# Mutating an antibody Fv against a DUF2513 protein

The starting design is an antibody Fv modelled against a mostly helical patch of a DUF2513 domain-containing protein from Bacillota.

Target: MKLNINCVRDTLIALENMSSLEDGLTPKYLSIEDFENNQNTSKYSKKEIVYTLKKLKEGGLIIANFQYADNELYMATITELTYEGHQYLETISNSKIFDMAMNKLDELGSGVTLDILKALCTKLLKEKLGL

Starting design: VH: EVQLVQSGAEVKKPGASVKVSCKASGYTFTKSSFYWVRQAPGQGLEWIGEIFGSSNITNFNEKFKSRATLTVDTSTSTAYLELSSLRSEDTAVYYCARGGKYLYWGQGTLVTVSS VL: DIQMTQSPSSLSASVGDRVTITCKASQNIFGFLAWFQQKPGKAPKGLIRSASELESGVPSRFSGSGSGTDFTLTISSLQPEDFATYYCQQFFSLPQTFGQGTKVEIK

In silico complex, binder last:
Amino acid sequence: MKLNINCVRDTLIALENMSSLEDGLTPKYLSIEDFENNQNTSKYSKKEIVYTLKKLKEGGLIIANFQYADNELYMATITELTYEGHQYLETISNSKIFDMAMNKLDELGSGVTLDILKALCTKLLKEKLGL
Amino acid sequence: EVQLVQSGAEVKKPGASVKVSCKASGYTFTKSSFYWVRQAPGQGLEWIGEIFGSSNITNFNEKFKSRATLTVDTSTSTAYLELSSLRSEDTAVYYCARGGKYLYWGQGTLVTVSS
Amino acid sequence: DIQMTQSPSSLSASVGDRVTITCKASQNIFGFLAWFQQKPGKAPKGLIRSASELESGVPSRFSGSGSGTDFTLTISSLQPEDFATYYCQQFFSLPQTFGQGTKVEIK
Repeated sequence: MKLNINCVRDTLIALENMSSLEDGLTPKYLSIEDFENNQNTSKYSKKEIVYTLKKLKEGGLIIANFQYADNELYMATITELTYEGHQYLETISNSKIFDMAMNKLDELGSGVTLDILKALCTKLLKEKLGL
Repeated sequence: EVQLVQSGAEVKKPGASVKVSCKASGYTFTKSSFYWVRQAPGQGLEWIGEIFGSSNITNFNEKFKSRATLTVDTSTSTAYLELSSLRSEDTAVYYCARGGKYLYWGQGTLVTVSS
Repeated sequence: DIQMTQSPSSLSASVGDRVTITCKASQNIFGFLAWFQQKPGKAPKGLIRSASELESGVPSRFSGSGSGTDFTLTISSLQPEDFATYYCQQFFSLPQTFGQGTKVEIK
């Protein structure tokens, strides 16, 4: 299954918007279903959302737990972006820069990673916006 | 089938401007950049700049930024390079090329700058 | 700017030989590399996109490999029509840059 960079960005935006502290200090725990119902991520299949969330956790961008029974995923708990996740989202959040990165990643084809997407957006931010 | 067809050869005097066209056919203009490359006689390839077909966002090699203008006409699927203040060292074959999923080049446009 | 250095600058080989051309980037360009063939008096022709993906209509004797900074174009069995100059190009960083070219001559 290939990483969908639109799903990556939309999932990070959705998590940023949905994450909160309840009753002042208690983190809100999110499920896969919360992403299935979120405006930004409802257009993706459950399999694609789960795959994206797993890769974001592996990349250190989100805090999440995935629990398995009988070799099948039976529960996921997602709470927040990590510090690196916030920085990553800031890097890829500009829609013009992201669209330009999408064009170059289409040329690359296979082998797209979170590191490549970040590196490309970082270069484009400096080259187009002086950041 | 994707094709890039460029305008014909041009002879110019120093200080003039030239405008080279590149008409694309056989694909949707919106998903790729067009870039311009030149090749002086007996020399290698030099990237001039690029333009994204749907957004008109441009990027230039700093060497050309003050003299080059890139435009697109999406209704005709045609990209344009205009180079002003021509010098004899601008004598070259100018190519348009498509990035993205396809590596296509136009046939080239010879621009000769001489007194 | 990212410098692209090709080796060798030229070579001579016989029909049927295996030819290898290398391209080194001065910085990590991941897989954002393309290879082009140019015959005298003609426009460049795309051979390999994204370091290793063969363009449509290109003979299977051409292959590309590498990632990061070190890339290789291989012609497994050189043919007379492969007389040309070969260029690599990075498209990761602005400005996009080309190698200086490798001229392949048939003995």

Numbering is sequential along each chain; residues marked VH or VL belong to the antibody, and all others to the target. VL Phe30, Phe32 and Phe92 cover a hydrophobic surface formed by Leu108, Ile116, Ala119 and Leu120. VL Phe91 lies against Glu107, while the second VH loop reaches Met100, Asn103 and Lys128. All structures and outcomes here are model predictions, untested by experiment.

## Round 1: VH Lys31 to Tyr, VH Phe52 to Tyr

This pair outperforms the starting design in silico and becomes the current lead. VH Tyr52 keeps the aromatic packing on Met100 and Asn103, adding a hydroxyl beside a partly polar surface. VH Lys31 only grazed Asn103, and its replacement makes no steady contact. The contacts leave the gain unexplained.

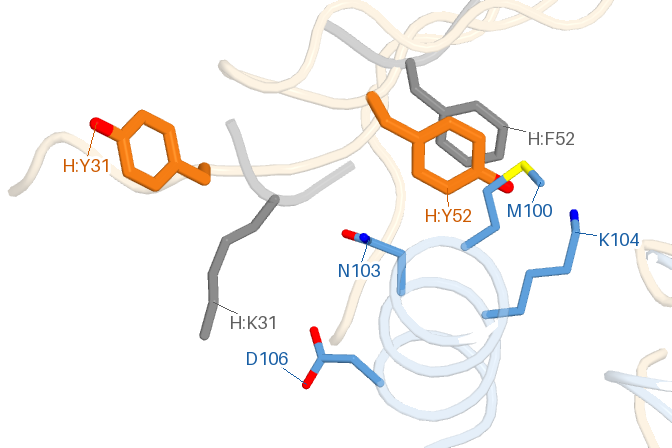
VH Phe52 to Tyr and Lys31 to Tyr near Met100 and Asn103, with old side chains gray, new ones orange and target residues blue. Only one of the repeated predictions is pictured each time, with dashes for its possible hydrogen bonds; the text goes by what most predictions agree on, which may be fewer bonds.

## Round 2: VL Gly31 to Phe, VL Glu53 to Leu

The variant ranks lower than the current lead. VL Leu53 cannot make the glutamate's hydrogen bond to Ser110, and VL Phe31 merely brushes Leu108 and Ile116. A polar contact seems to be traded for little packing.

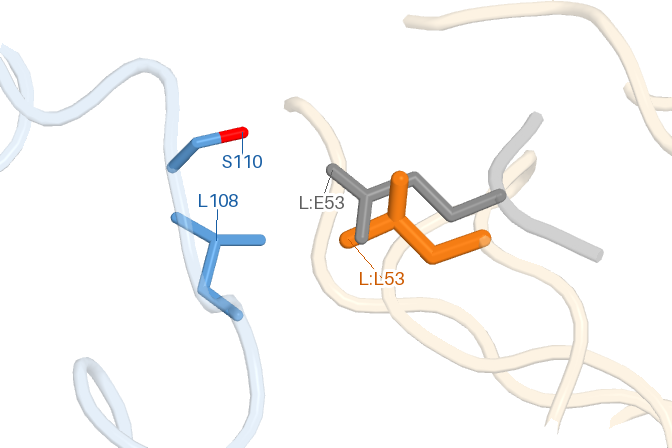
VL Glu53 to Leu, with Leu108 and Ser110.

## Round 3: VH Ser33 to Thr, VL Phe30 to Tyr, VL Leu94 to Ile

These mutations are predicted to be beneficial together, and all carry forward. The hydrogen bond from VH position 33 moves from Glu107 to Asn103. VL Tyr30 still covers Ile116 and Ala119. VL Ile94 keeps the backbone bond to Glu127 but packs on Leu124 instead, plausibly a better partner for a hydrocarbon side chain. No mutation can be credited alone.

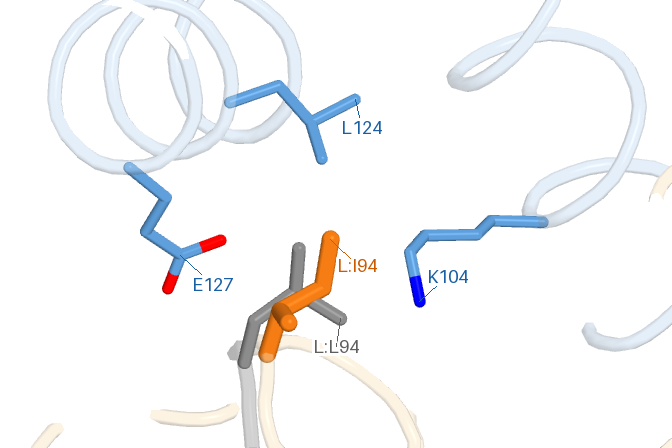
VL Leu94 to Ile, with Leu124 and Glu127.

## Round 4: VH Tyr35 to Thr, VH Tyr52 to His, VL Gln27 to Leu

The combination is predicted to bind far worse than the current lead. VH Tyr35 packed against Glu107 and hydrogen-bonded to it; threonine appears too short for either. VH His52 loses Met100 and hardly reaches Asn103, while VL Leu27 gives up a hydrogen bond to Lys123. Other VH contacts, including a backbone bond to Lys128, also disappear.

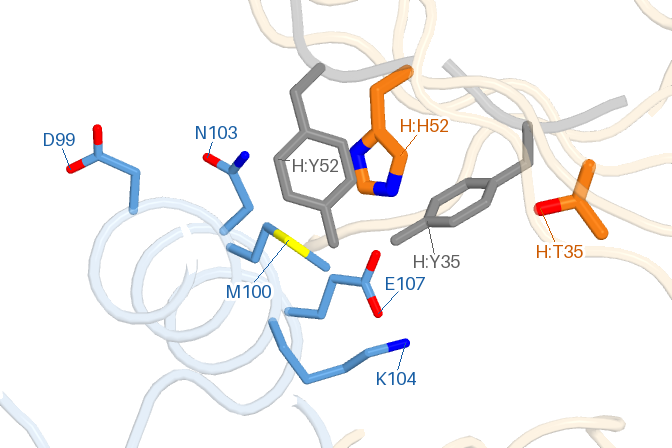
VH Tyr52 to His and Tyr35 to Thr, with Met100, Asn103 and Glu107.

## Round 5: VH Tyr35 to Thr, VL Arg49 to Tyr

This design underperforms in silico. VH Thr35 again loses Glu107, and VL Tyr49, in the framework, drops the arginine's hydrogen bond to that residue's backbone. VH Glu50 gains a salt bridge with Lys104 but also sits near the like-charged Glu107. That acid probably needs the partners it has lost.

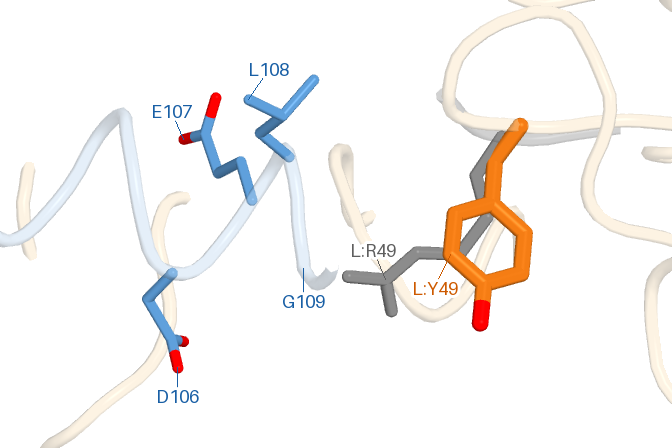
VL Arg49 to Tyr, with Glu107 and Leu108.

## Round 6: VL Arg49 to Ser, VL Phe91 to Gln

The pair ranks far lower, with no reliable binding pose. In the current lead, VL Arg49 bonds to the Glu107 backbone and VL Phe91 rests on Glu107 and Leu108. Losing both the long donor and the ring may leave this stretch of helix unsupported.

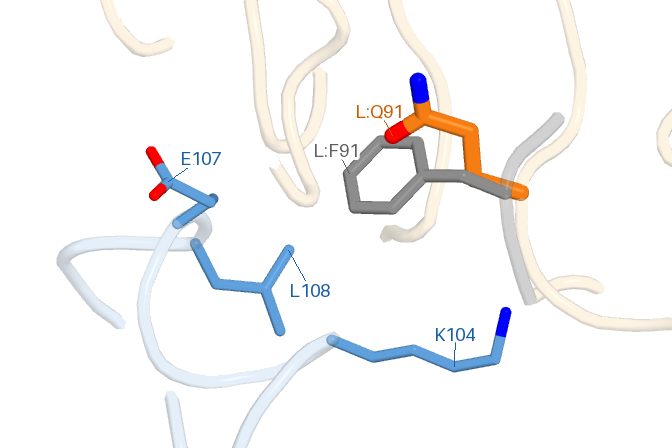
VL Phe91 to Gln, with Lys104, Glu107 and Leu108.

## Round 7: VL Phe32 to Leu, VL Arg49 to Ser

A much weaker binder is expected. VL Phe32 spanned Lys104, Leu108, Ile116 and Leu120, whereas leucine reaches only Leu120, suggesting that hydrophobicity without the ring's breadth is insufficient. VL Ser49 makes no lasting contact, and VL Phe91 no longer packs on Glu107.

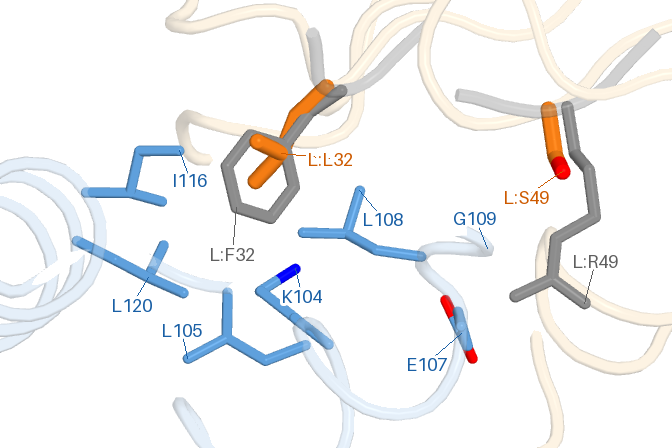
VL Phe32 to Leu and Arg49 to Ser, with Glu107, Leu108, Ile116 and Leu120.

## Round 8: VL Phe91 to Tyr, VL Ser93 to Gly

Together these are predicted to be deleterious. VL Tyr91 retains Glu107 and the backbone bond to Lys104 but loses Leu108. VL Gly93 gives up the serine's packing on Lys123 and hydrogen bond to Glu127. The VL Glu53 bond to Ser110 also goes, and new hydrogen bonds to Glu107 apparently fail to compensate.

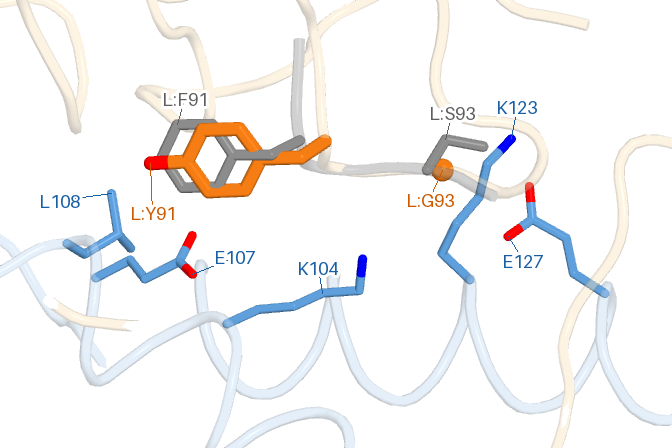
VL Phe91 to Tyr and Ser93 to Gly, with Glu107, Leu108, Lys123 and Glu127.

## Round 9: VL Glu53 to Thr, VL Phe91 to Tyr

The variant underperforms badly in silico and cannot be placed with confidence. Threonine may be too short to reach Ser110 as VL Glu53 did, and tyrosine's hydroxyl may fit poorly where VL Phe91 met Leu108.

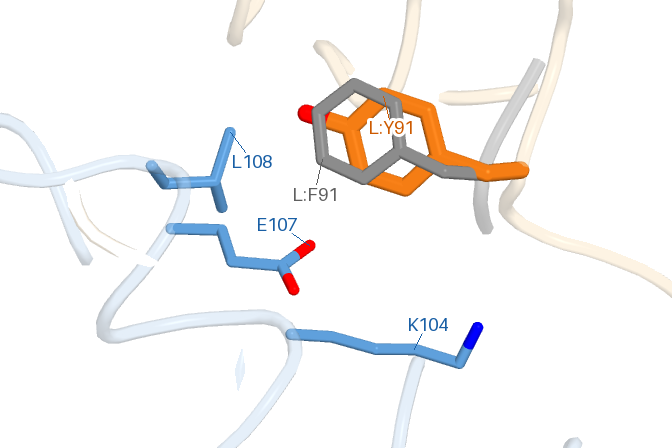
VL Phe91 to Tyr, with Lys104, Glu107 and Leu108.

## Round 10: VL Ser50 to Val, VL Phe92 to Leu

Predicted binding is far worse, and the pose is uncertain. Valine lacks the hydroxyl that lets VL Ser50 bond to the Leu108 backbone. Leucine offers less surface than VL Phe92 lays across Ala119, Leu120 and Lys123. Either loss could be responsible.

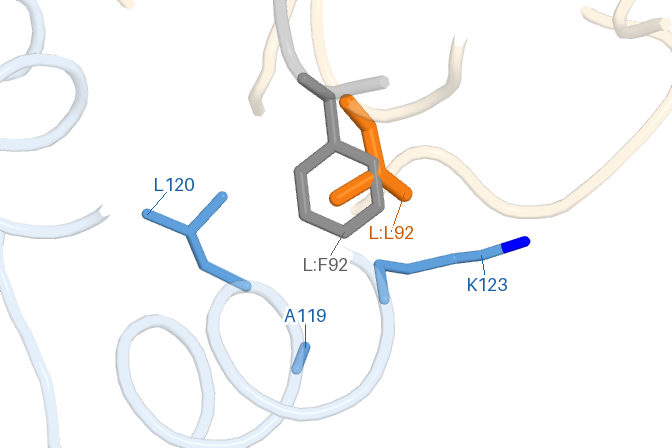
VL Phe92 to Leu, with Ala119, Leu120 and Lys123.

## Round 11: VH Lys101 to Tyr, VL Phe92 to Tyr

This pair ranks far below the current lead, without a dependable pose. VH Lys101 only skims Asp106, though its charge may suit that acidic neighbour. VL Tyr92 keeps a ring but could bring a hydroxyl into the largely nonpolar contact around Leu120.

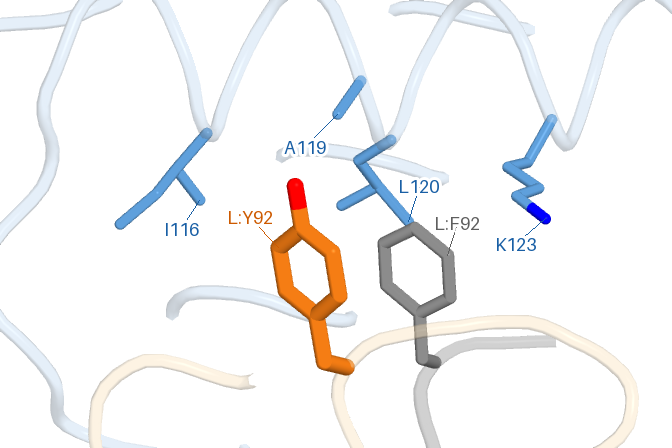
VL Phe92 to Tyr, with Ala119, Leu120 and Lys123.

## Round 12: VL Gly31 to Ser, VL Phe91 to Trp

The design is predicted to bind better and becomes the current lead. VL Trp91 preserves the backbone bond to Lys104 and the packing on Glu107 and Leu108, while VL Ser31, like glycine, scarcely meets Leu108. The VH Gly100 backbone gains a bond to Glu107 as VH Tyr35 stops packing there. The larger ring may fill the site better, although its effect is not isolated.

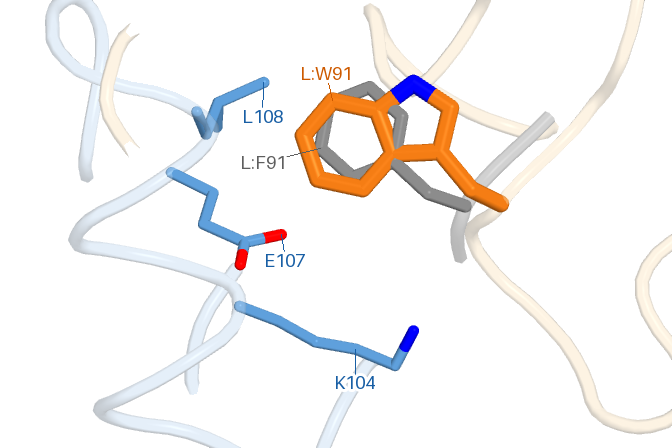
VL Phe91 to Trp, with Lys104, Glu107 and Leu108.

## Round 13: VH Lys101 to Arg, VL Trp91 to Tyr, VL Gln96 to Arg

The trio is predicted to be strongly deleterious, leaving no trustworthy pose. VH Lys101 has no stable contact to lose. VL Tyr91 shrinks the ring covering Glu107 and Leu108, and VL Arg96 might repel Lys104, which the glutamine lightly touched.

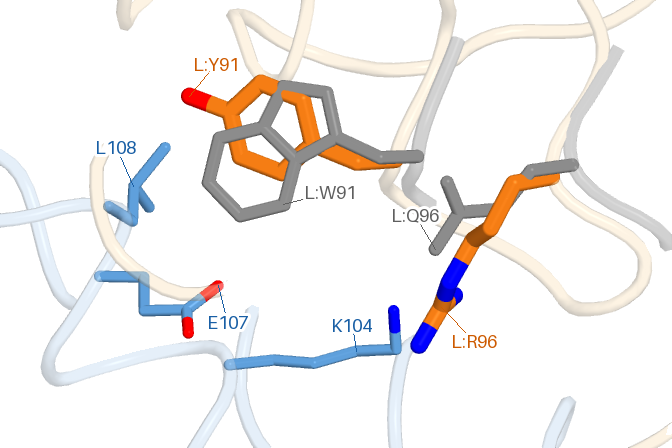
VL Trp91 to Tyr and Gln96 to Arg, laid onto the earlier design's pose near Lys104, Glu107 and Leu108.

## Round 14: VH Asn56 to Leu, VH Gly99 to Ala, VL Trp91 to Tyr

This variant is expected to be a far weaker binder, and its placement is unresolved. VH Asn56 makes no steady contact, while VH Gly99 lies just beside Glu107, where a methyl could crowd the loop. Every variant with VL Tyr91 ranks below its parent, but always alongside other mutations.

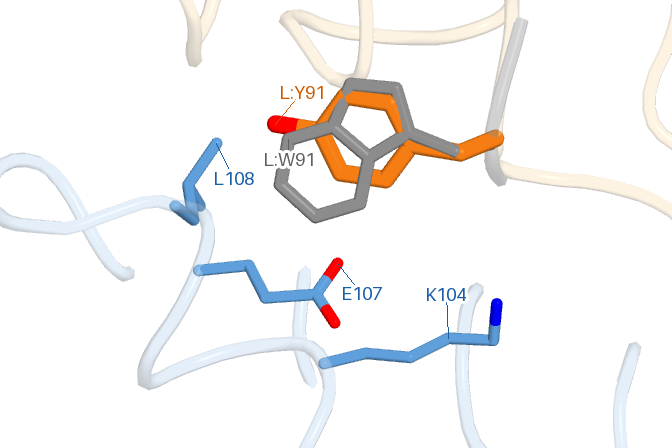
VL Trp91 to Tyr, with Lys104, Glu107 and Leu108.

## Round 15: VH Thr33 to Leu, VL Trp91 to Met

The pair ranks much lower and yields no convincing pose. Flexible methionine probably cannot reproduce the flat face that VL Trp91 presents to Glu107 and Leu108. VH Thr33 now only grazes Glu107, and leucine would put nonpolar bulk beside that charge.

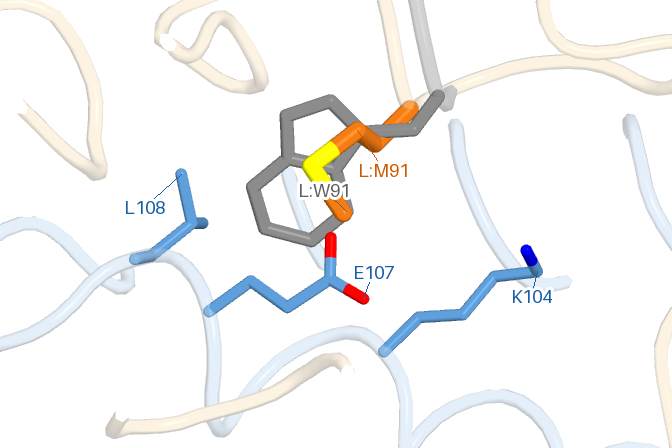
VL Trp91 to Met, with Lys104, Glu107 and Leu108.

## The final design

The best design overall comes from round 12: VH: EVQLVQSGAEVKKPGASVKVSCKASGYTFTYSTFYWVRQAPGQGLEWIGEIYGSSNITNFNEKFKSRATLTVDTSTSTAYLELSSLRSEDTAVYYCARGGKYLYWGQGTLVTVSS VL: DIQMTQSPSSLSASVGDRVTITCKASQNIYSFLAWFQQKPGKAPKGLIRSASELESGVPSRFSGSGSGTDFTLTISSLQPEDFATYYCQQWFSIPQTFGQGTKVEIK

It carries VH Tyr31, Thr33 and Tyr52 with VL Tyr30, Ser31, Trp91 and Ile94. It ranks far above the start, with moderate confidence in the predicted interface.

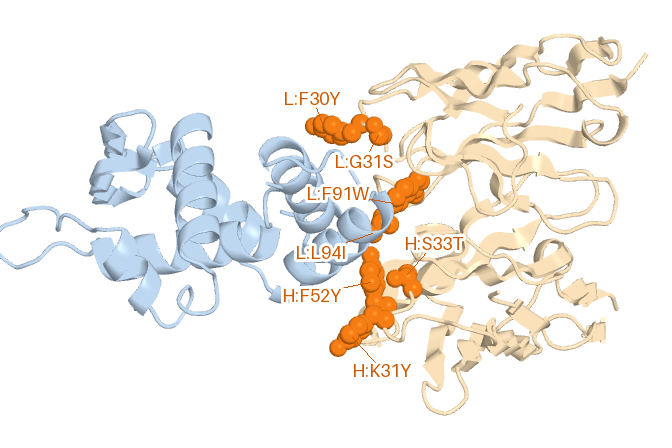
The whole final complex, with the target pale blue, the binder pale orange and side chains that differ from the start as orange spheres.

## What the target wants

The predictions favor broad aromatic side chains against these helices: VL Trp91 over Glu107 and Leu108, VL Phe32 and Phe92 around Leu108, Ile116 and Leu120, VL Tyr30 on Ile116 and Ala119, and VH Tyr52 on Met100 and Asn103.

They also favor polar partners around that core. Glu107 takes hydrogen bonds from VH Tyr35 and the VH Gly100 backbone, plus a salt bridge from VL Arg49 in the final model. VL Ser50 bonds to the Leu108 backbone, VL Glu53 to Ser110, VL Gln27 to Lys123, VL Ser93 to Glu127 and VH Asn59 to Lys128.

Because the mutations come in groups, individual preferences remain inferences. The models argue against replacing the core rings with smaller or aliphatic side chains, placing tyrosine at VL 91 or 92, and removing the side chains that hydrogen-bond to Glu107, Ser110 or Glu127.